The binder in this example covers a surface near the C-terminus of an isochorismatase-like domain-containing protein from green plants. The surface is made up of helices, the loop between them and parts of neighboring strands. The binder is a 65-residue miniprotein in which a short loop joins helix 1 to helix 2.

Target: MTDSETCLICIDMQNEFCLPTSPLCVAGAMGCLPKVTEAIEAARAKHLHVIWVIREHHPSGVDIEYTRTHLFKDGGGSTVPGTKGAELVEGLEVRHGELVLVKKRFSAFLHTHLDLVLRRLKVRRVVLCGVQTPNCVRATAVDALGHDYEVAVLSDATASKSEAVQEANLEDMRCMGIVTPTTAAWAAAL

Starting binder: MKLTKEQRLQRVRDKGADAKRNYRMTLRFAASYGPKAKALRIAKEDFKAEMARIAREYRRIKAED

Predicted structure:
């Protein structure tokens, strides 16, 4: 049994945000998928906690940010349960015993039980992968920091719409004291 | 507003400073797990690769008319 104080949190690796044909596609998302896979495999091999964070919204749009309600007009939607867009991208699979946590907002901590679960698991270090770096990843990283977790954001297992956006956000997070190693450097340190 | 050549060169120098800071933070982070030679080697290789990319960008901008 591992007494891991580290949790890998995989954020929003869903078809809606990753597939080039999806309305909310993050341009770099499929490009980071191999590193996300590497991070998950490393976490499993070292018996770290793995938590999957996904976005799911009621078909009415009642629980999405008020700035995004237009996505639900005229029979639209985003990451509605049961739709292709809500599913994880092909190649990613939740293993038995790994927690799946649904969020409605950018931060995985906001209006969820994430902090409760992490404290119950005695997690001290949060490692983030997934999409999108400037949004859900960053909001979650900042909240984790605000709850006094040690925070790492895997620089190559996260993605933005462009390299310029990726670089700017990683730099800004580093100024806050968030470490941004490559997946390989992180995995080798486990 | 358009950046001057010197402003673009300064942005690249700033990227260099950030890469050095990221390397130092990565070393401290790796040490918190108990330092392993492989992790330190990879961190150093990543840093060298990033500095090389930054140097190429600097030379490209400097060579502009």
């Amino acid at each position: 049994m591992t007494d891991s104080e580290t949790c890998l949190i995989c954020i929003d690796m869903q078809n809606e945000f990753c597939l080039p044909t999806s309305p909310l596609c993050v341009a770099g998302a499929m490009g980071c998928l191999p590193k996300v896979t590497e991070a998950i495999e490393a976490a499993r091999a070292k018996h770290l906690h793995v938590i999957w964070v996904i976005r799911e919204h009621h078909p009415s749009g009642v629980d999405i940010e008020y700035t995004r309600t237009h996505l639900f007009k005229d029979g639209g939607g985003s990451t509605v349960p049961g739709t292709k867009g809500a599913e994880l991208v092909e190649g990613l699979e939740v293993r038995h015993g790994e927690l799946v946590l649904v969020k409605k907002r950018f931060s995985a901590f906001l209006h969820t039980h994430l902090d409760l679960v992490l404290r119950r698991l005695k997690v001290r270090r949060v490692v983030l992968c997934g999409v999108q770096t400037p949004n859900c990843v960053r909001a979650t990283a900042v909240d984790a920091l605000g709850h006094d977790y040690e925070v790492a954001v895997l620089s190559d297992a996260t993605a933005s719409k462009s390299e310029a956006v990726q670089e700017a956000n990683l730099e800004d997070m580093r100024c806050m004291g968030i470490v941004t190693p490559t997946t390989a450097a992180w995995a080798a340190a486990l | 507003m358009k950046l001057t050549k010197e402003q673009r060169l300064q942005r690249v120098r700033d990227k260099g400073a950030d890469a050095k800071r990221n390397y130092r933070m990565t070393l401290r982070f790796a040490a918190s797990y108990g330092p392993k030679a492989k992790a330190l080697r990879i961190a150093k290789e990543d840093f060298k690769a990033e500095m090389a990319r930054i140097a190429r960008e600097y030379r490209r901008i400097k060579a502009e008319d």

Every structure and outcome here comes from comparing computed models of the complex, and none has been measured. Each step mutates the parent sequence, meaning the best design so far, and is judged against it. Mutations always refer to the binder.

## Step 1: D18S+A39M

D18S removes a charge from helix 1, and A39M lengthens a side chain in helix 2. The starting binder has no reliable placement on the target, so neither original residue has known partners. Against the parent sequence, the variant loses on predicted affinity. It too lacks a settled position, leaving no contacts to explain the loss.

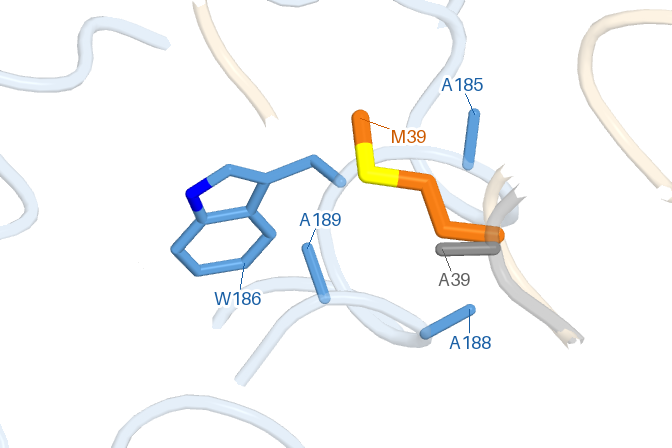
A39M beside target A185, W186, A188 and A189, with the old side chain in gray, the new one in orange and target residues in blue. Here and below, any dashes link polar atoms that lie close in one sampled model; the discussion ignores those that don't recur across predictions.

## Step 2: T26V

T26V exchanges a hydroxyl for a methyl group in helix 1, where T26 has no assignable contacts. The mutant is expected to bind far more avidly than the parent sequence. The binder now takes a defined position, with V26 against target P181. Valine has nearly the shape of threonine, so the likely benefit is a wholly nonpolar surface facing the proline ring. T26V is carried forward.

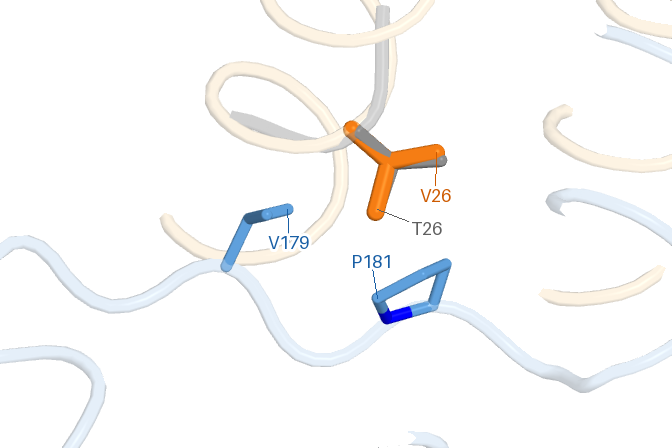
T26V with target V179 and P181.

## Step 3: V26L+F29L

Both mutations lie in helix 1, where V26 meets target P181 and F29 rests against target A152, V179 and W186. According to the prediction, the variant binds far worse than the parent sequence. Its placement becomes uncertain. Both side chains remain hydrophobic, which suggests a problem of shape, but this step cannot say which is responsible.

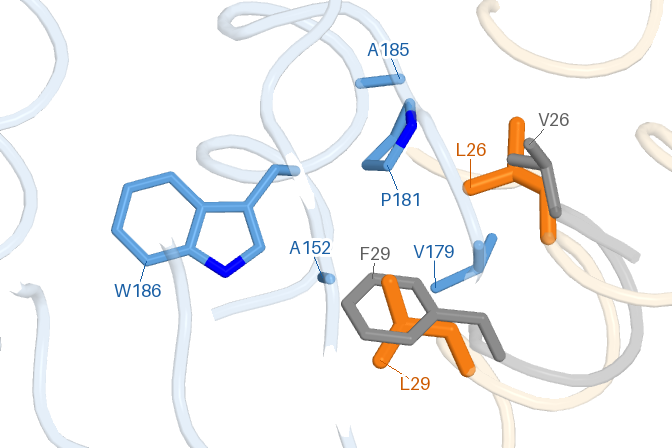
V26L+F29L with target A152, V179, P181, A185 and W186.

## Step 4: E50K

E50K reverses a charge in helix 2, where E50 lies close to the similarly charged target E167. The variant is modelled as a roughly equivalent binder to the parent sequence. K50 forms a salt bridge with E167, but binder K15 loses its own bridge to that residue. One ion pair appears simply to replace another, and E50 stays.

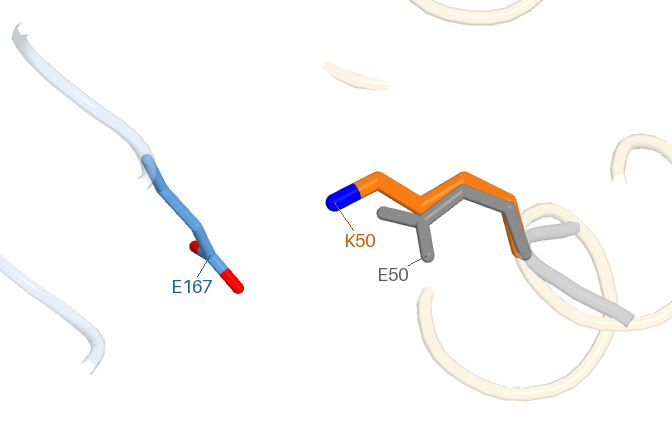
E50K with target E167.

## Step 5: V26I

V26I adds one carbon to the helix 1 side chain that meets target P181. With the parent sequence as reference, predicted affinity decreases. I26 touches target V179 as well as P181, while the bridge from binder K15 to target E167 disappears. The larger side chain may nudge the helix out of place, although the contacts do not establish this. Valine is retained.

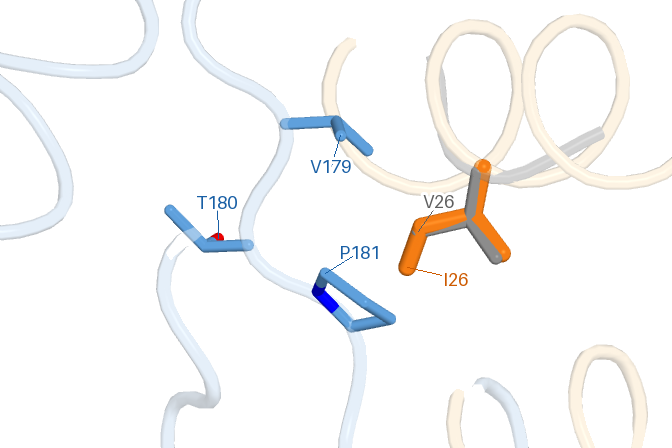
V26I with target V179, T180 and P181.

## Step 6: I42S

I42S puts a small polar residue in helix 2, where I42 covers target A184 and A185. Relative to the parent sequence, the variant is predicted to bind much worse. The model can no longer place it reliably. Alanines offer little besides methyl groups, and serine probably has too little nonpolar surface to cover them.

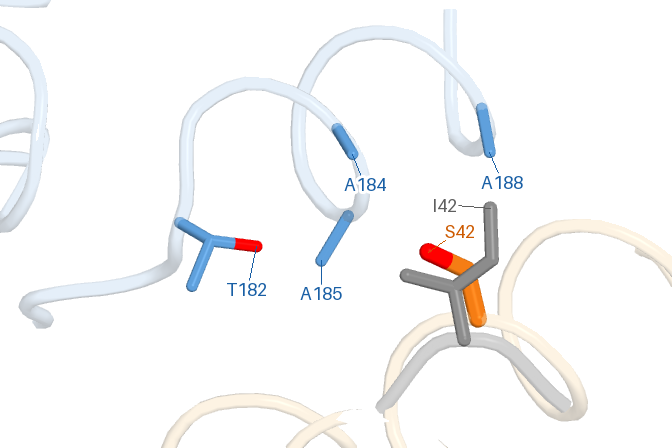
I42S with target T182, A184, A185 and A188.

## Step 7: P35G

P35G alters the binder's connecting loop, where P35 makes no lasting contact with the target. The variant wins on predicted affinity against the parent sequence.

G35 makes no lasting contact either, but other residues change partners. Binder Y33 gains a hydrogen bond to target R125, and binder E50 no longer sits close to target E167. On the other side of the balance, binder F29 leaves target A152, and binder K36 loses a hydrogen bond to the backbone of target A189 and approaches the positive target K46. Glycine allows backbone angles that proline forbids, so it may let the helices settle more comfortably. P35G joins T26V in the parent sequence.

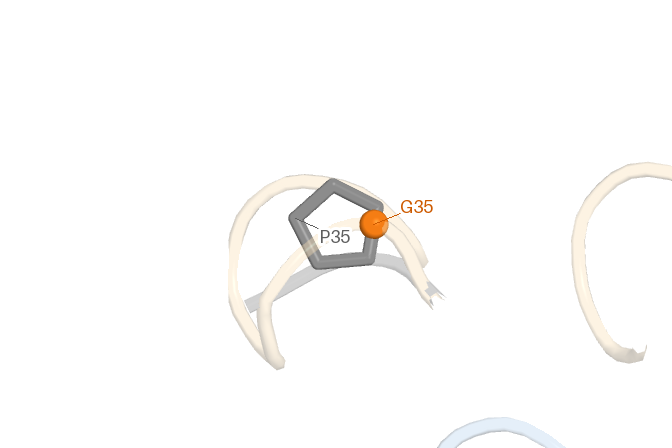
P35G, with no target residue near enough to be drawn.

## Step 8: N22E

N22E introduces a charge in helix 1, where N22 lies against target R174 and hydrogen-bonds to target T180. The mutant should, by prediction, bind far less avidly than the parent sequence. E22 still touches R174 and forms a salt bridge with it, but the bond to T180 is gone. The new ion pair seems a poor substitute for a short, neutral amide that can both donate and accept hydrogen bonds.

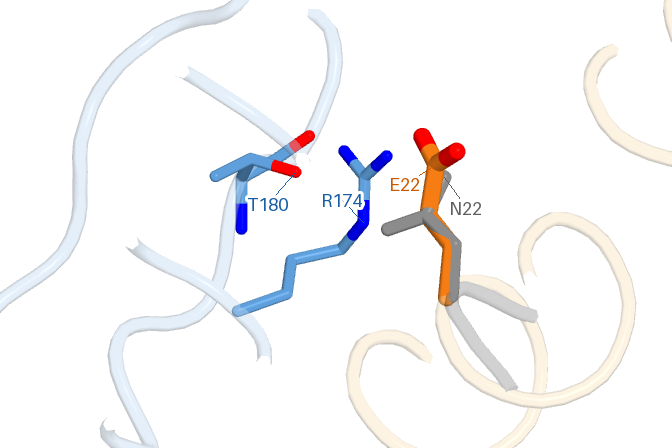
N22E with target R174 and T180.

## Step 9: I42D

I42D places a carboxylate in helix 2, where isoleucine covers target A184 and A185. According to the prediction, the variant binds far worse than the parent sequence. No dependable arrangement of the complex emerges. As with serine, nonpolar cover is removed, and burying a charge against alanines would add a further cost.

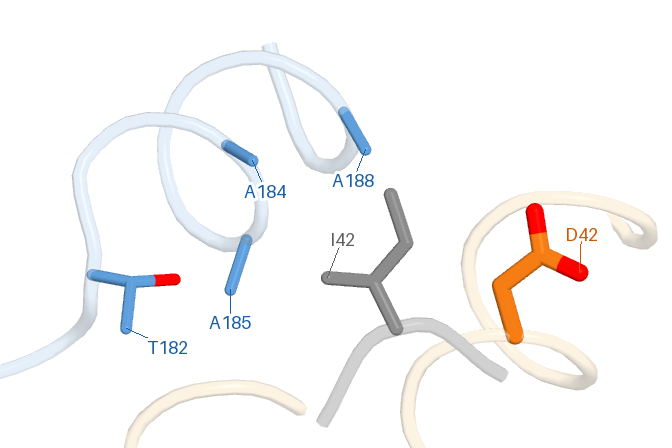
I42D with target T182, A184, A185 and A188.

## Step 10: A39M

A39M is now tried alone, in a parent sequence whose A39 sits against target A188 and A189. The variant is modelled as a much weaker binder. It loses its defined position on the target. Facing alanines let helices approach closely, and there is probably no room between them for methionine, hydrophobic though it is.

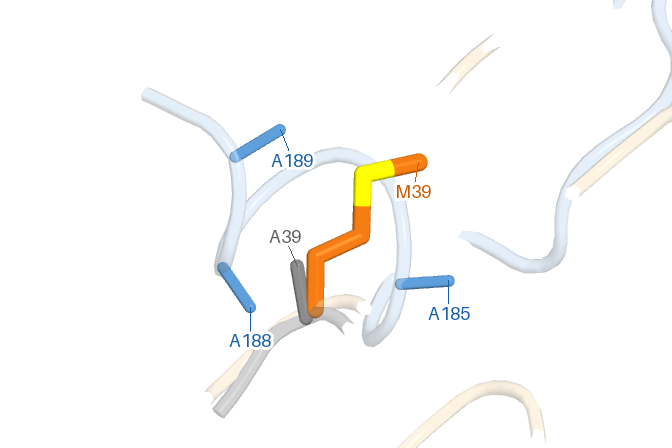
A39M with target A185, A188 and A189.

## Step 11: A30L+A39M

This pair enlarges A30 in helix 1, which only grazes target A189, and A39 in helix 2, which meets target A188 and A189. Compared with the parent sequence, predicted affinity falls sharply. The placement is again uncertain. A39M alone has the same effect, so this step shows only that A30L does not rescue it.

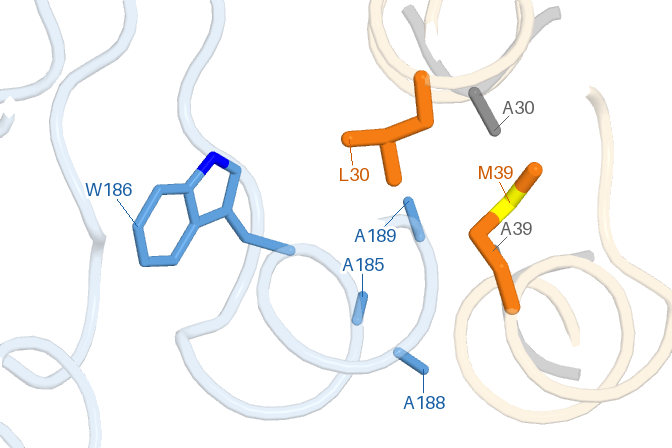
A30L+A39M with target A185, W186, A188 and A189.

## Step 12: M25F+F29I

These mutations move the aromatic ring one turn along helix 1. M25 lies against target R174, G177 and V179, and F29 against target V179 and W186. Relative to the parent sequence, the variant is predicted to bind worse.

The binder shifts. F25 meets target R125, E150, A152, V179, P181 and W186, while I29 meets R125 and A189. Binder K15 gains a salt bridge to target E171, and binder N22 touches V179. Binder D18 leaves E171 and comes to rest against R174, but loses its salt bridge to that arginine. The ring's broad contacts apparently do not repay the displacement, though neither mutation can be blamed separately.

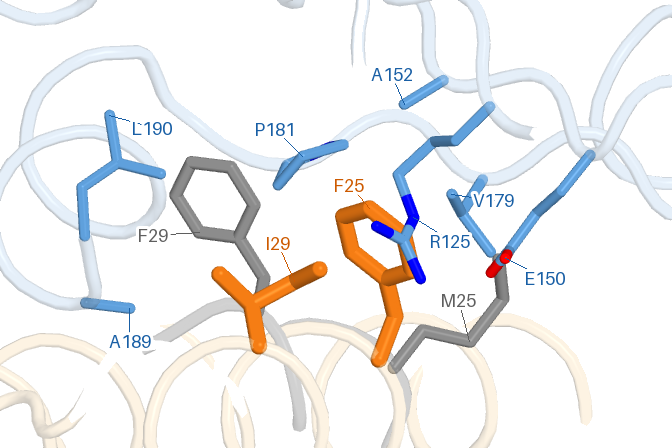
M25F+F29I with target R125, E150, A152, V179, P181, A189 and L190, the old binder laid onto the new pose.

## Step 13: R21H+I42V

R21 in helix 1 only brushes target E171 and C175, whereas I42 in helix 2 covers target A184 and A185. Against the parent sequence, R21H+I42V roughly ties on predicted affinity. H21 makes slight contact with target R174, and V42 keeps A184 and A185 while adding A188. Unlike serine and aspartate, valine preserves a branched nonpolar surface, which probably explains why it is tolerated in this pair. The parent sequence is unchanged.

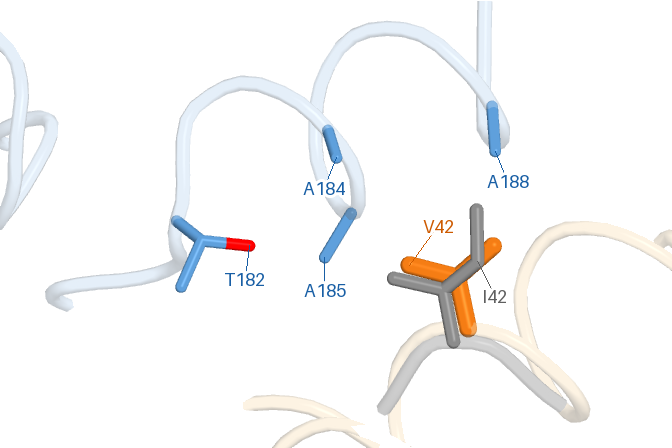
I42V with target T182, A184, A185 and A188.

## Step 14: F29L+A30L

F29L+A30L places adjacent leucines in helix 1. F29 rests against target V179 and W186, and A30 just reaches target A189. The mutant is expected to bind more avidly than the parent sequence.

L29 meets target V179 and P181, while L30 lightly touches A185 and A189. Binder Y33 gives up its hydrogen bond to target R125, instead lying against W186 and hydrogen-bonding to it. Binder K36 comes against A189. The smaller residue at 29 may free room for Y33 beside the tryptophan, but the gain belongs to the pair. Leucine at 29 is evidently acceptable here, so the loss in step 3 may reflect V26L or the different background. Both mutations are carried forward.

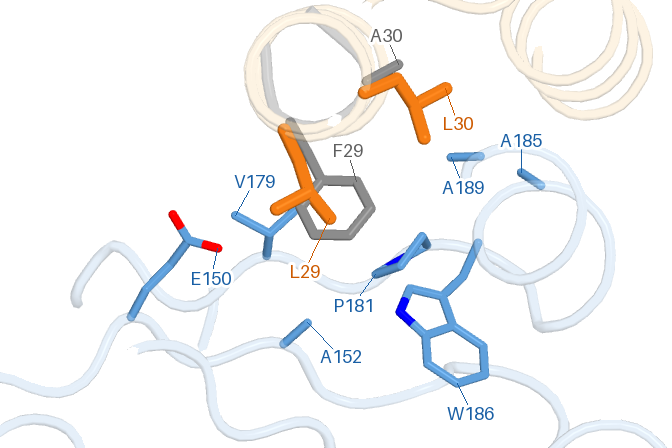
F29L+A30L with target E150, A152, V179, P181, A185, W186 and A189.

## Step 15: A39E

A39E puts an acidic side chain where helix 2 meets target A188 and A189. According to the prediction, the variant binds far worse than the parent sequence. It cannot be placed with confidence. Together with the methionine result, this points to a lack of space, perhaps compounded by a buried charge.

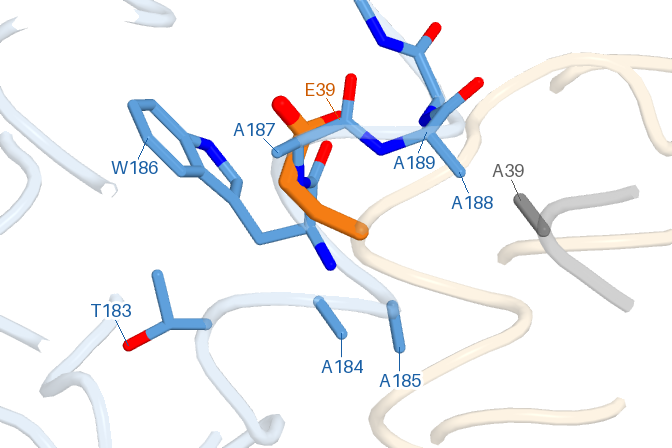
A39E with target residues T183 through L190, the variant laid onto the earlier design's pose.

## Step 16: Y33Q+K38V

Y33 in helix 1 lies against target R125, W186, A189 and L190 and hydrogen-bonds to W186, while K38 in helix 2 touches target A188. Set against the parent sequence, Y33Q+K38V is modelled as a far weaker binder. It has no settled position. Glutamine cannot reproduce the broad face of tyrosine, a plausible cause, but K38V may also contribute.

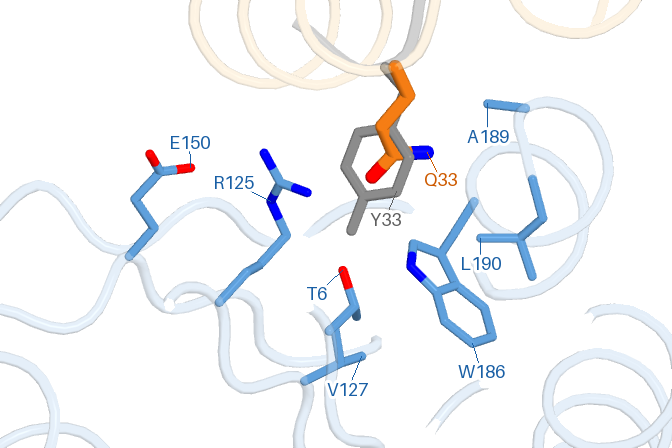
Y33Q with target T6, R125, V127, E150, W186, A189 and L190.

## Step 17: A43I

A43I enlarges a helix 2 residue that only skims target A185. With the parent sequence as reference, predicted affinity decreases. I43 makes no more than the same slight contact, and binder S32 loses a hydrogen bond to target R125. The added bulk may disturb how the binder's helices sit together, and A43 stays.

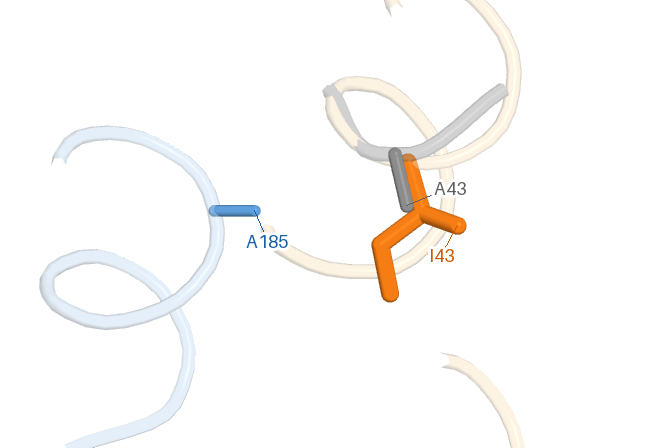
A43I with target A185.

## What the target asks of a binder

The best design is that of step 14, carrying T26V+F29L+A30L+P35G. It has a confidently modelled interface and is predicted to bind far better than the starting sequence.

Final binder: MKLTKEQRLQRVRDKGADAKRNYRMVLRLLASYGGKAKALRIAKEDFKAEMARIAREYRRIKAED

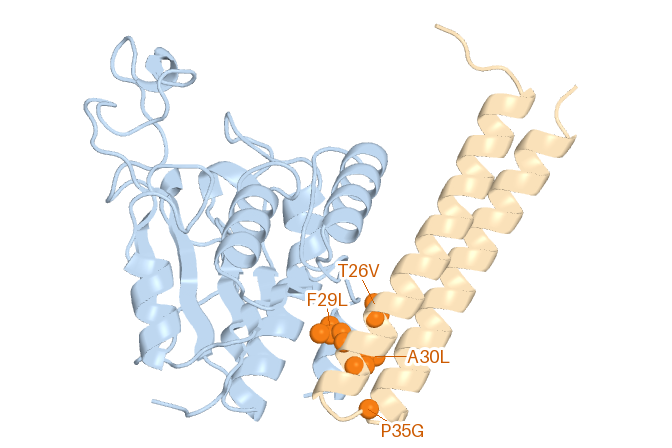
The final complex, with the target in pale blue, the binder in pale orange and side chains that differ from the start as orange spheres.

The predictions favor a closely fitted nonpolar center. On helix 1, M25, V26 and L29 cover the target loop around V179 and P181. Valine suits position 26 better than threonine or isoleucine, and leucine at 29 is favored in company with L30. Y33 supplies an aromatic face and a hydrogen bond at target W186. In the binder's loop, glycine is preferred to proline at 35.

Helix 2 covers the target's A184, A185, A188 and A189. Here the models favor alanine at 39 and a branched hydrophobic residue at 42, either isoleucine or probably valine. Alanine is also preferred to isoleucine at 43.

Polar contacts border this center. The neutral amide of binder N22 bonds to target T180 and is strongly favored over glutamate. Binder D18 pairs with target R174, S32 bonds to R125, K36 to the backbone of L190, and D46 to T182, although none of these binder residues is tested alone.

The predictions argue against long side chains at 39, small polar or acidic ones at 42, and added bulk that displaces a helix. They also give little reward for an extra salt bridge that costs an existing interaction.